The target was an RNA polymerase alpha subunit C-terminal domain-containing protein from bacteria.

Target sequence: MKKKVSSTNRRVCSEGHIFYKSTDCPTCPVCEAAKKPIDGFLSLLSAPARRALENSGIKTAAQLAKRTEAEILQLHGMGKATIPILRSVLKSNKLSFRK

Starting antibody Fv, numbered sequentially along each chain: VH: EVQLVESGGGLVQPGGSLRLSCAASGFVLNITKFNWVRQAPGKGLEWVGEIHILGNYQTTHYAESVKGRFTISRDDSKNSLYLQMNSLKTEDTAVYYCARFPIGEPFGGLELDDEDPWGQGTTVTVSS VL: DIVMTQTPLSLSVTPGQPASISCKSSQSLEWSEDTYRLNWVLQKPGQSPQRLIYEASNRVSGVPDRFSGSGSGTDFTLKISRVEAEDVGVYYCMQDLTINTFGQGTKLEIK

In silico complex, binder last:
């Protein structure tokens, strides 16, 4: 027996994304994922480096700034080539690694 | 070869709005930092705001005197930056410059660029 | 906000003589070990500004060797070893550690 998606659950956001919700929540999940995403600067990183930061609870530049450069480099999956990118992110936010 | 050109200045009444443009040529807006700097008649340079671009990641910062009234944005398809100025005051009367300050980091795959183009300036006059 | 104070505010120099401009910040401009967020900007008469020095001591490409920046912490200096007529203008220090702020400017004139 096939389950049909009800037309009352279908939504189209202002960007044209089609999504389905069980309630009348106005939030587009595609737009929510794109705007000021928790992984904003994380999109600059390789998948191993991104996962290393996420697994350590680091999703924002402010959280990154609470760690020393050495602590970040020691994370599993973190390569030396990633550190200059992270410095640039911190600098753009007027931050630096903790000493 | 690397060039910035401002436009969109003019005469506006207090409380009005203007949108300044900064068109870039000879480089793309992919990895770089831009500043908006203004100079009131007979006065020194005053920083207005910046946009720091790292691909599709960006941050903006504003001088306290313009925060909440001015917004910097980019349009990659036109290779341009904009300064949206709302709720203009007579104190905003100035020549407005855009300038690129290259990020200059030699690692992480970020573009290295040591040229510092400034535009010629565009004049904003806020007067009743 | 970090306040930038320049001295002198005006300077008259005989061609061929050295010139020195001081810039003091209300807080340390150190971002990382031995790295300072201090820039020097020149505006020649009738021209757009141009950056001369970044990170306290690094010359921007195309800036003549007679310009040098030095300093650390809160105290910075721009030196011109031999002033030329083309060096006339207003010199500003600018910090970009926090939000950005300019000094008041130093007008350099030829005697």
């Amino acid at each position: 027996m096939k389950k049909k998606v009800s037309s009352t659950n279908r939504r189209v956001c202002s960007e044209g994304h089609i999504f389905y919700k069980s309630t009348d929540c106005p939030t587009c999940p595609v737009c929510e994922a794109a705007k000021k995403p928790i992984d904003g600067f994380l999109s600059l990183l390789s998948a191993p480096a991104r996962r290393a930061l996420e697994n350590s609870g680091i999703k924002t530049a402010a959280q990154l700034a609470k760690r020393t450069e050495a602590e970040i480099l020691q994370l599993h999956g973190m390569g030396k080539a990633t550190i200059p990118i992270l410095r640039s992110v911190l600098k753009s936010n007027k931050l630096s690694f903790r000493k | 070869e690397v060039q910035l050109v401002e436009s969109g200045g003019g005469l506006v009444q207090p409380g009005g709005s203007l949108r300044l443009s900064c068109a870039a040529s000879g480089f793309v807006l992919n990895i770089t930092k831009f500043n908006w700097v203004r100079q009131a008649p007979g006065k020194g340079l005053e920083w207005v705001g910046e946009i720091h671009i790292l691909g599709n990641y960006q941050t903006t910062h504003y001088a306290e005197s313009v925060k909440g009234r001015f917004t910097i944005s980019r349009d990659d398809s036109k290779n341009s930056l904009y300064l949206q100025m709302n709720s203009l005051k007579t104190e905003d009367t100035a020549v407005y410059y855009c300038a690129r300050f290259p990020i200059g980091e030699p690692f992480g795959g970020l573009e290295l660029d040591d040229e510092d183009p400034w535009g010629q300036g565009t004049t904003v006059t806020v007067s009743s | 906000d970090i306040v930038m104070t320049q001295t002198p505010l005006s300077l008259s120099v005989t061609p061929g003589q050295p010139a020195s401009i001081s810039c003091k910040s209300s807080q340390s401009l150190e971002w990382s070990e031995d790295t300072y967020r201090l820039n020097w900007v020149l505006q020649k008469p009738g021209q757009s500004p141009q950056r001369l020095i970044y990170e306290a001591s690094n010359r921007v490409s195309g800036v003549p060797d007679r310009f040098s920046g030095s300093g650390s912490g809160t105290d910075f200096t721009l030196k011109i070893s031999r002033v030329e007529a083309e060096d006339v203008g207003v010199y500003y220090c600018m910090q970009d550690l926090t939000i950005n702020t300019f000094g008041q400017g130093t007008k350099l004139e030829i005697k």

All structures and binding outcomes described here were predicted computationally, not measured.

The first variant carried light-chain E33->D, at a CDR-L1 position with no steady target contact. The change greatly helped predicted binding, and this variant became the baseline. D33 formed a salt bridge with target K91, probably because the shorter side chain placed its carboxylate better. Nearby, light-chain W31 gained packing on target K94 but lost its contact with R87 and its hydrogen bond to the L95 backbone.

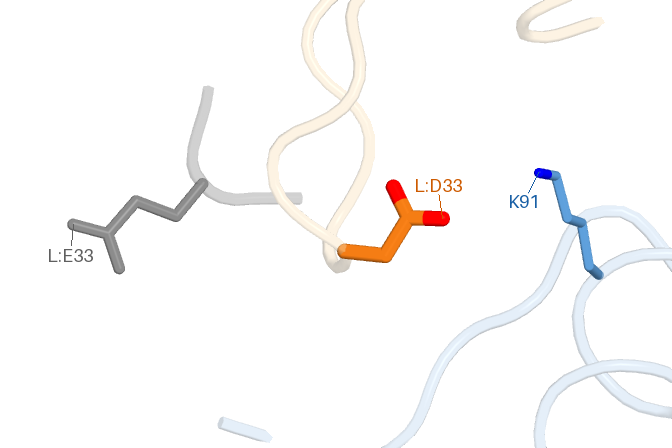
Light-chain E33->D beside target K91, with the old side chain gray, the new one orange and the target blue. The close-ups each come from a single predicted structure, whose polar contacts are dashed; only those that persist from model to model count as bonds in the text.

Light-chain N100->Y replaced a CDR-L3 residue that grazed target K94. The mutation strongly disfavored predicted binding and was not kept. Y100 found no stable contact, and the ring may have been too bulky for the surroundings of that lysine.

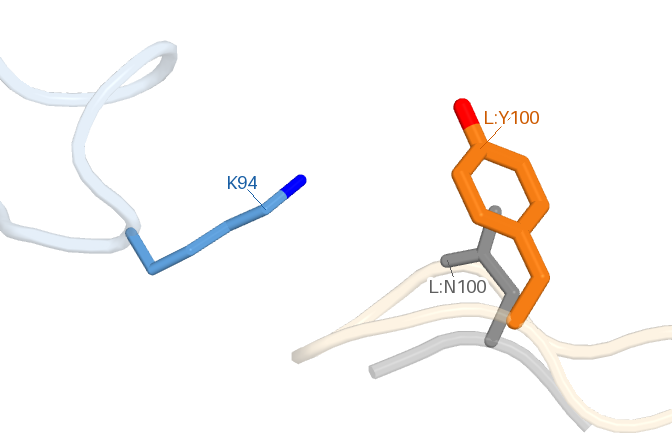
Light-chain N100->Y with target K94.

Light-chain L97->F and N100->R together altered two CDR-L3 residues that lightly touched target K94. The result was a steep decline in predicted binding, and both were dropped. No complex could be modelled with confidence. An arginine might repel the lysine, but neither mutation was tested alone.

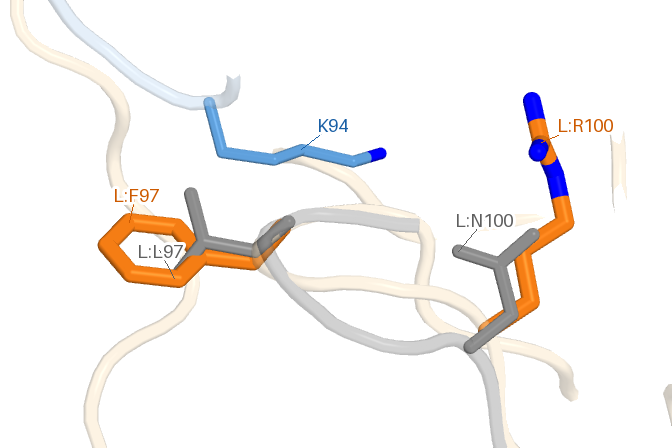
Light-chain L97->F and N100->R with target K94.

Heavy-chain P102->N changed a CDR-H3 residue without a lasting target contact. The variant's predicted binding paralleled the baseline, which was retained. N102 was similarly unengaged. The pose shifted and the bridge from light-chain D33 to target K91 was lost, so the contacts did not readily explain the even result.

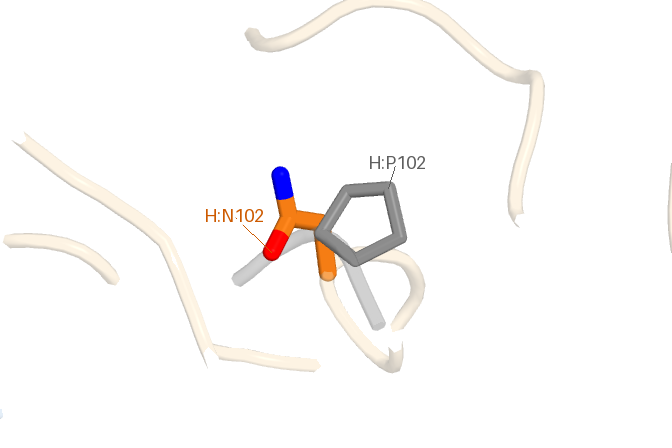
Heavy-chain P102->N, with no target residue near enough to show.

Heavy-chain Y57->V was combined with heavy-chain E105->T. Y57, in CDR-H2, had packed against target D39, G40, F41, L44 and V89 and hydrogen-bonded to N93, whereas E105, in CDR-H3, only brushed target S88. The pair badly hurt predicted binding and was discarded. No reliable pose emerged. Loss of the tyrosine's contacts was the likelier cause, although this variant did not separate the mutations.

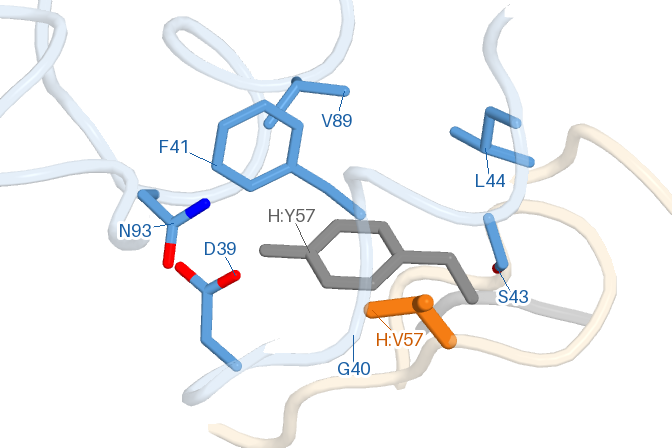
Heavy-chain Y57->V among target F41, L44, V89 and N93.

Heavy-chain Y57->S, on its own, replaced the same tyrosine with a small polar residue. It strongly disfavored predicted binding, and the baseline stood. The antibody could not be placed confidently. Serine retained a hydroxyl but presumably could neither reach target N93 nor cover the hydrophobic patch beside it.

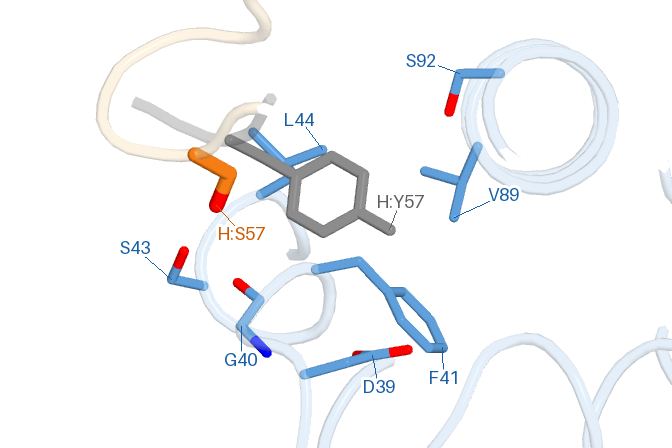
Heavy-chain Y57->S among target G40, F41, L44 and V89.

Heavy-chain Y57->M offered that patch a flexible, nonpolar side chain. It brought a large decline in predicted binding and was set aside. The pose was uncertain, suggesting that hydrophobicity alone could not replace the tyrosine's shape and hydrogen bond.

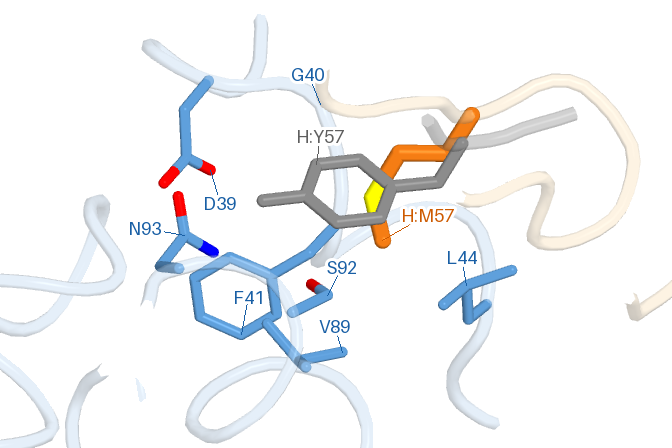
Heavy-chain Y57->M among target F41, L44, V89 and N93.

Heavy-chain T59->H altered a CDR-H2 residue that rested on target S92 and hydrogen-bonded to its backbone. In predicted binding, the variant fell far below the baseline and was rejected. No dependable pose was obtained. The larger imidazole probably could not reproduce threonine's close approach to the helix.

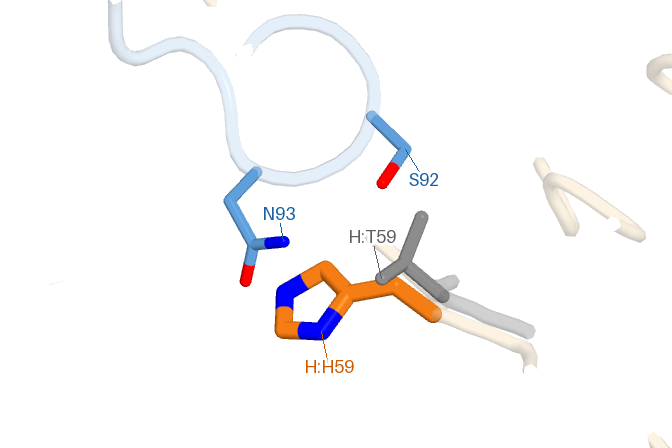
Heavy-chain T59->H with target S92 and N93.

Heavy-chain N56->Y enlarged a CDR-H2 residue in marginal contact with target L44. The change was neutral for predicted binding and was not carried forward. The pose moved and Y56 held no steady contact, so the ring apparently added little.

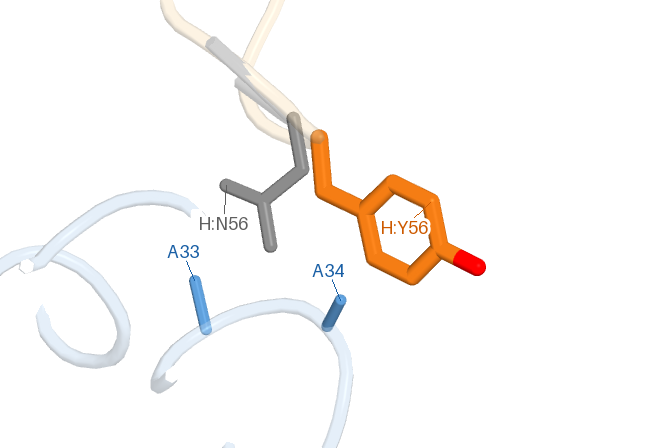
Heavy-chain N56->Y near target A33 and A34.

Heavy-chain E50->F replaced the CDR-H2 glutamate that formed a salt bridge with target K94. It strongly disfavored predicted binding, and E50 was retained. The complex was no longer modelled confidently, plausibly because the lysine had lost its countercharge and faced a bulky nonpolar ring.

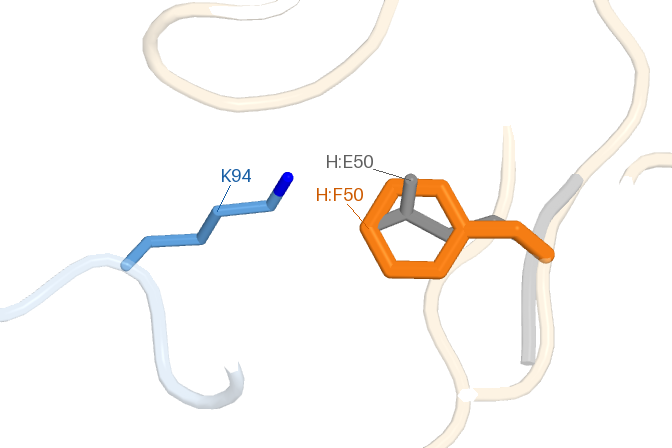
Heavy-chain E50->F with target K94.

Light-chain T35->I changed a CDR-L1 residue that had no consistent target contact. A decline in predicted binding followed, leaving the baseline unchanged. I35 only skimmed target R87. In the shifted pose, light-chain E30 gained a salt bridge to target K99, but light-chain D33 lost its bridge to target K91, and light-chain W31 no longer packed on target K94 and L95. These losses may have outweighed the gains.

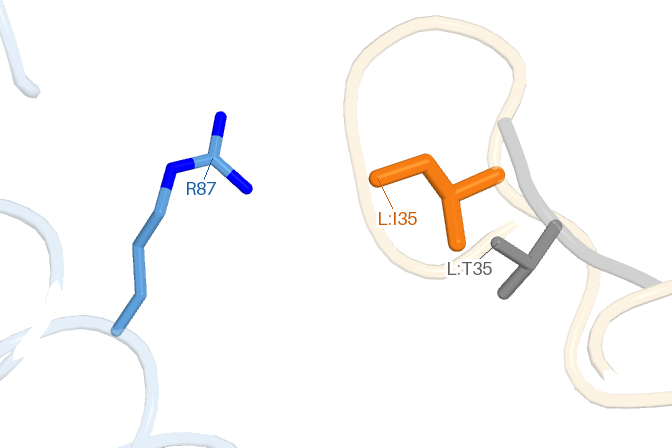
Light-chain T35->I with target R87.

Heavy-chain Y57->F preserved the ring that lay against target F41, L44 and V89 but removed its hydroxyl. Predicted binding underperformed the baseline by a wide margin, and the tyrosine stayed. No trustworthy pose resulted. This implicated the hydroxyl, most likely through the hydrogen bond to target N93.

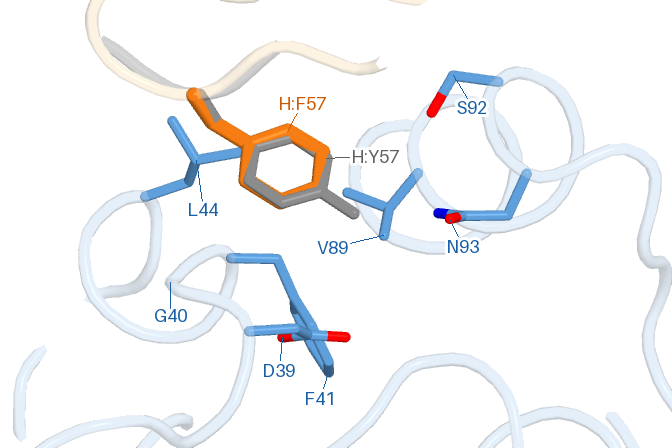
Heavy-chain Y57->F among target F41, L44, V89 and N93.

Heavy-chain H52->N and G55->L were introduced together in CDR-H2, where H52 had packed against target S92 and G55 had no stable contact. The pair helped predicted binding, and both entered the baseline. The pose shifted, with N52 still on target S92, L55 now against target L44 and heavy-chain P106 against target S88. Added hydrophobic packing was a plausible reason, but neither mutation could be credited separately.

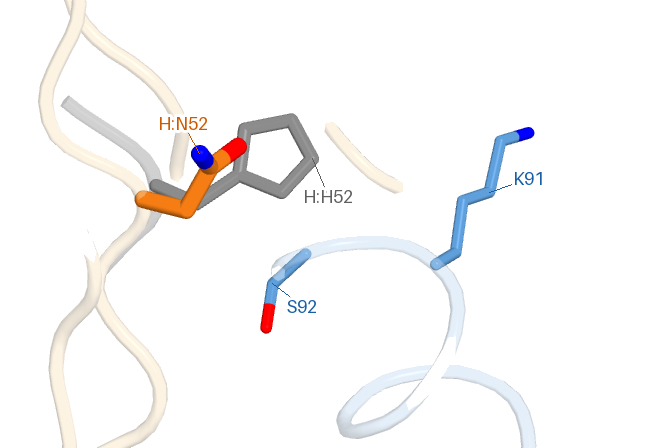
Heavy-chain H52->N with target K91 and S92.

Heavy-chain L54->Y replaced a CDR-H2 leucine seated on target S88 and V89. The mutation strongly disfavored predicted binding and was not adopted. Y54 contacted target L44, S88 and S92 and hydrogen-bonded to the S88 backbone. These contacts did not explain the loss, although the accompanying pose shift suggested that the ring fitted poorly.

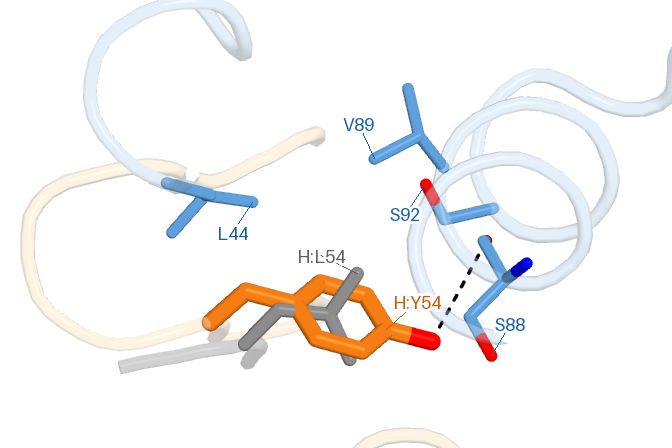
Heavy-chain L54->Y among target L44, S88, V89 and S92.

Light-chain R37->Y removed a positive charge in CDR-L1 that lay close to the likewise positive target K91. It produced no appreciable shift in predicted binding, so the baseline remained. Y37 packed against that lysine, and heavy-chain P106 gained contact with target P84. Relieving the repulsion was apparently not sufficient in itself.

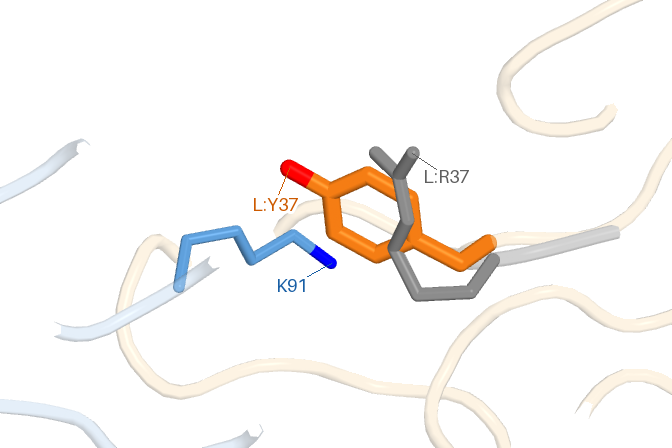
Light-chain R37->Y with target K91.

Light-chain R37->L exchanged the same arginine near target K91 for a smaller aliphatic residue. In predicted binding, this variant outperformed the baseline and replaced it. L37 packed against the lysine, and light-chain E30 formed a salt bridge with target K99. Light-chain W31 regained target R87 and traded packing on L95 for a hydrogen bond to its backbone, while heavy-chain P106 left target S88. Because tyrosine had also removed the charge, leucine's size and shape probably mattered too.

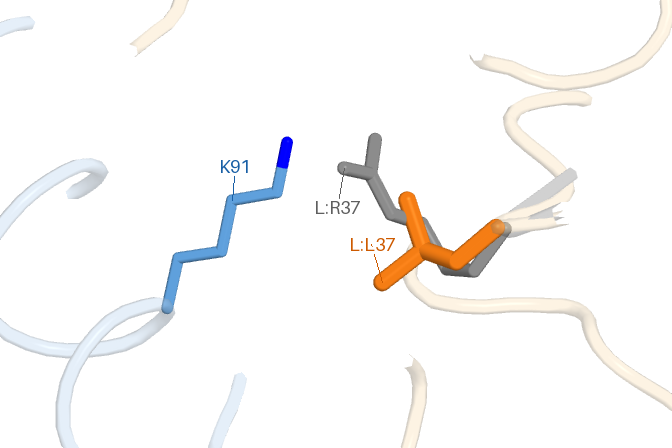
Light-chain R37->L with target K91.

Heavy-chain E111->L altered a CDR-H3 residue that, in this baseline, packed against target N9, Y20 and S22, with a hydrogen bond to N9 and a backbone-to-backbone one with Y20. The change was neutral for predicted binding and was not kept. L111 held no steady contact, while the pose shifted and heavy-chain F107 met target L44. The loop seemed able to exchange one set of contacts for another.

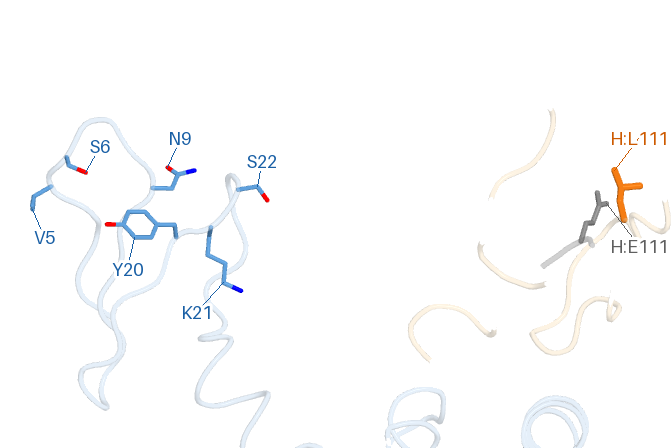
Heavy-chain E111->L near target N9, Y20 and S22.

Heavy-chain L110->I changed the adjacent CDR-H3 residue, which lay against target F19, K21 and P29. It had a neutral influence on predicted binding, and the baseline was retained. I110 lost those contacts as the pose moved, and heavy-chain F107 settled on target L44 and S88, possibly compensating.

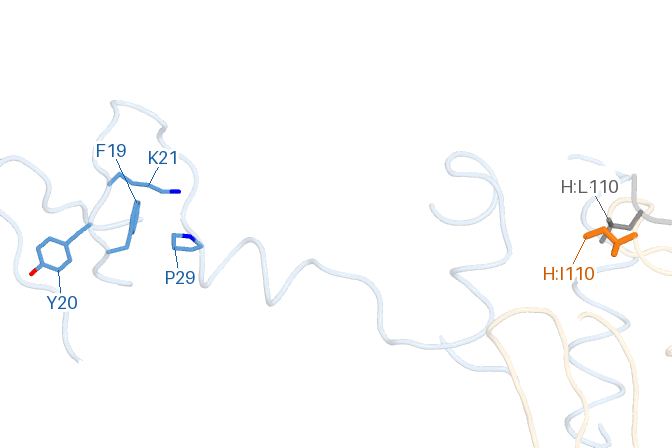
Heavy-chain L110->I near target F19, Y20, K21 and P29.

The best design overall carried light-chain E33->D and R37->L with heavy-chain H52->N and G55->L. It ranked far above the starting design in predicted binding, and its interface was modelled with confidence.

Final sequence: VH: EVQLVESGGGLVQPGGSLRLSCAASGFVLNITKFNWVRQAPGKGLEWVGEINILLNYQTTHYAESVKGRFTISRDDSKNSLYLQMNSLKTEDTAVYYCARFPIGEPFGGLELDDEDPWGQGTTVTVSS VL: DIVMTQTPLSLSVTPGQPASISCKSSQSLEWSDDTYLLNWVLQKPGQSPQRLIYEASNRVSGVPDRFSGSGSGTDFTLKISRVEAEDVGVYYCMQDLTINTFGQGTKLEIK

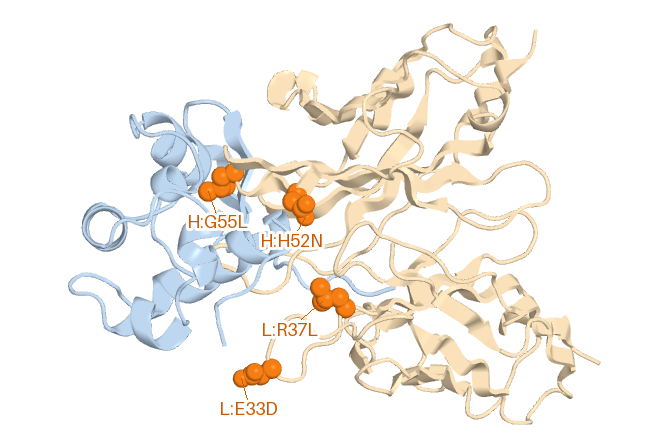
The whole final complex, with the target pale blue, the binder pale orange and side chains differing from the start as orange spheres.

Taken together, the predictions favored a closely fitted CDR-H2 on the target's helical surface around L44 and S88 to N93. Heavy-chain position 57 needed tyrosine, apparently for both ring and hydroxyl. Heavy-chain L54 and T59 were much preferred to the larger rings tried there, and heavy-chain N52 and L55 were favored as a pair.

The predictions also favored acidic partners for the target's lysines: heavy-chain E50 for K94, and the short light-chain D33 for K91, alongside the untested light-chain E55. At light-chain position 37, a compact aliphatic side chain was preferred to arginine or tyrosine. Heavy-chain L110 and E111 appeared replaceable despite their contacts. The changes to avoid were replacing heavy-chain Y57 or E50, enlarging heavy-chain positions 54 and 59 or light-chain position 100, and placing isoleucine at light-chain position 35.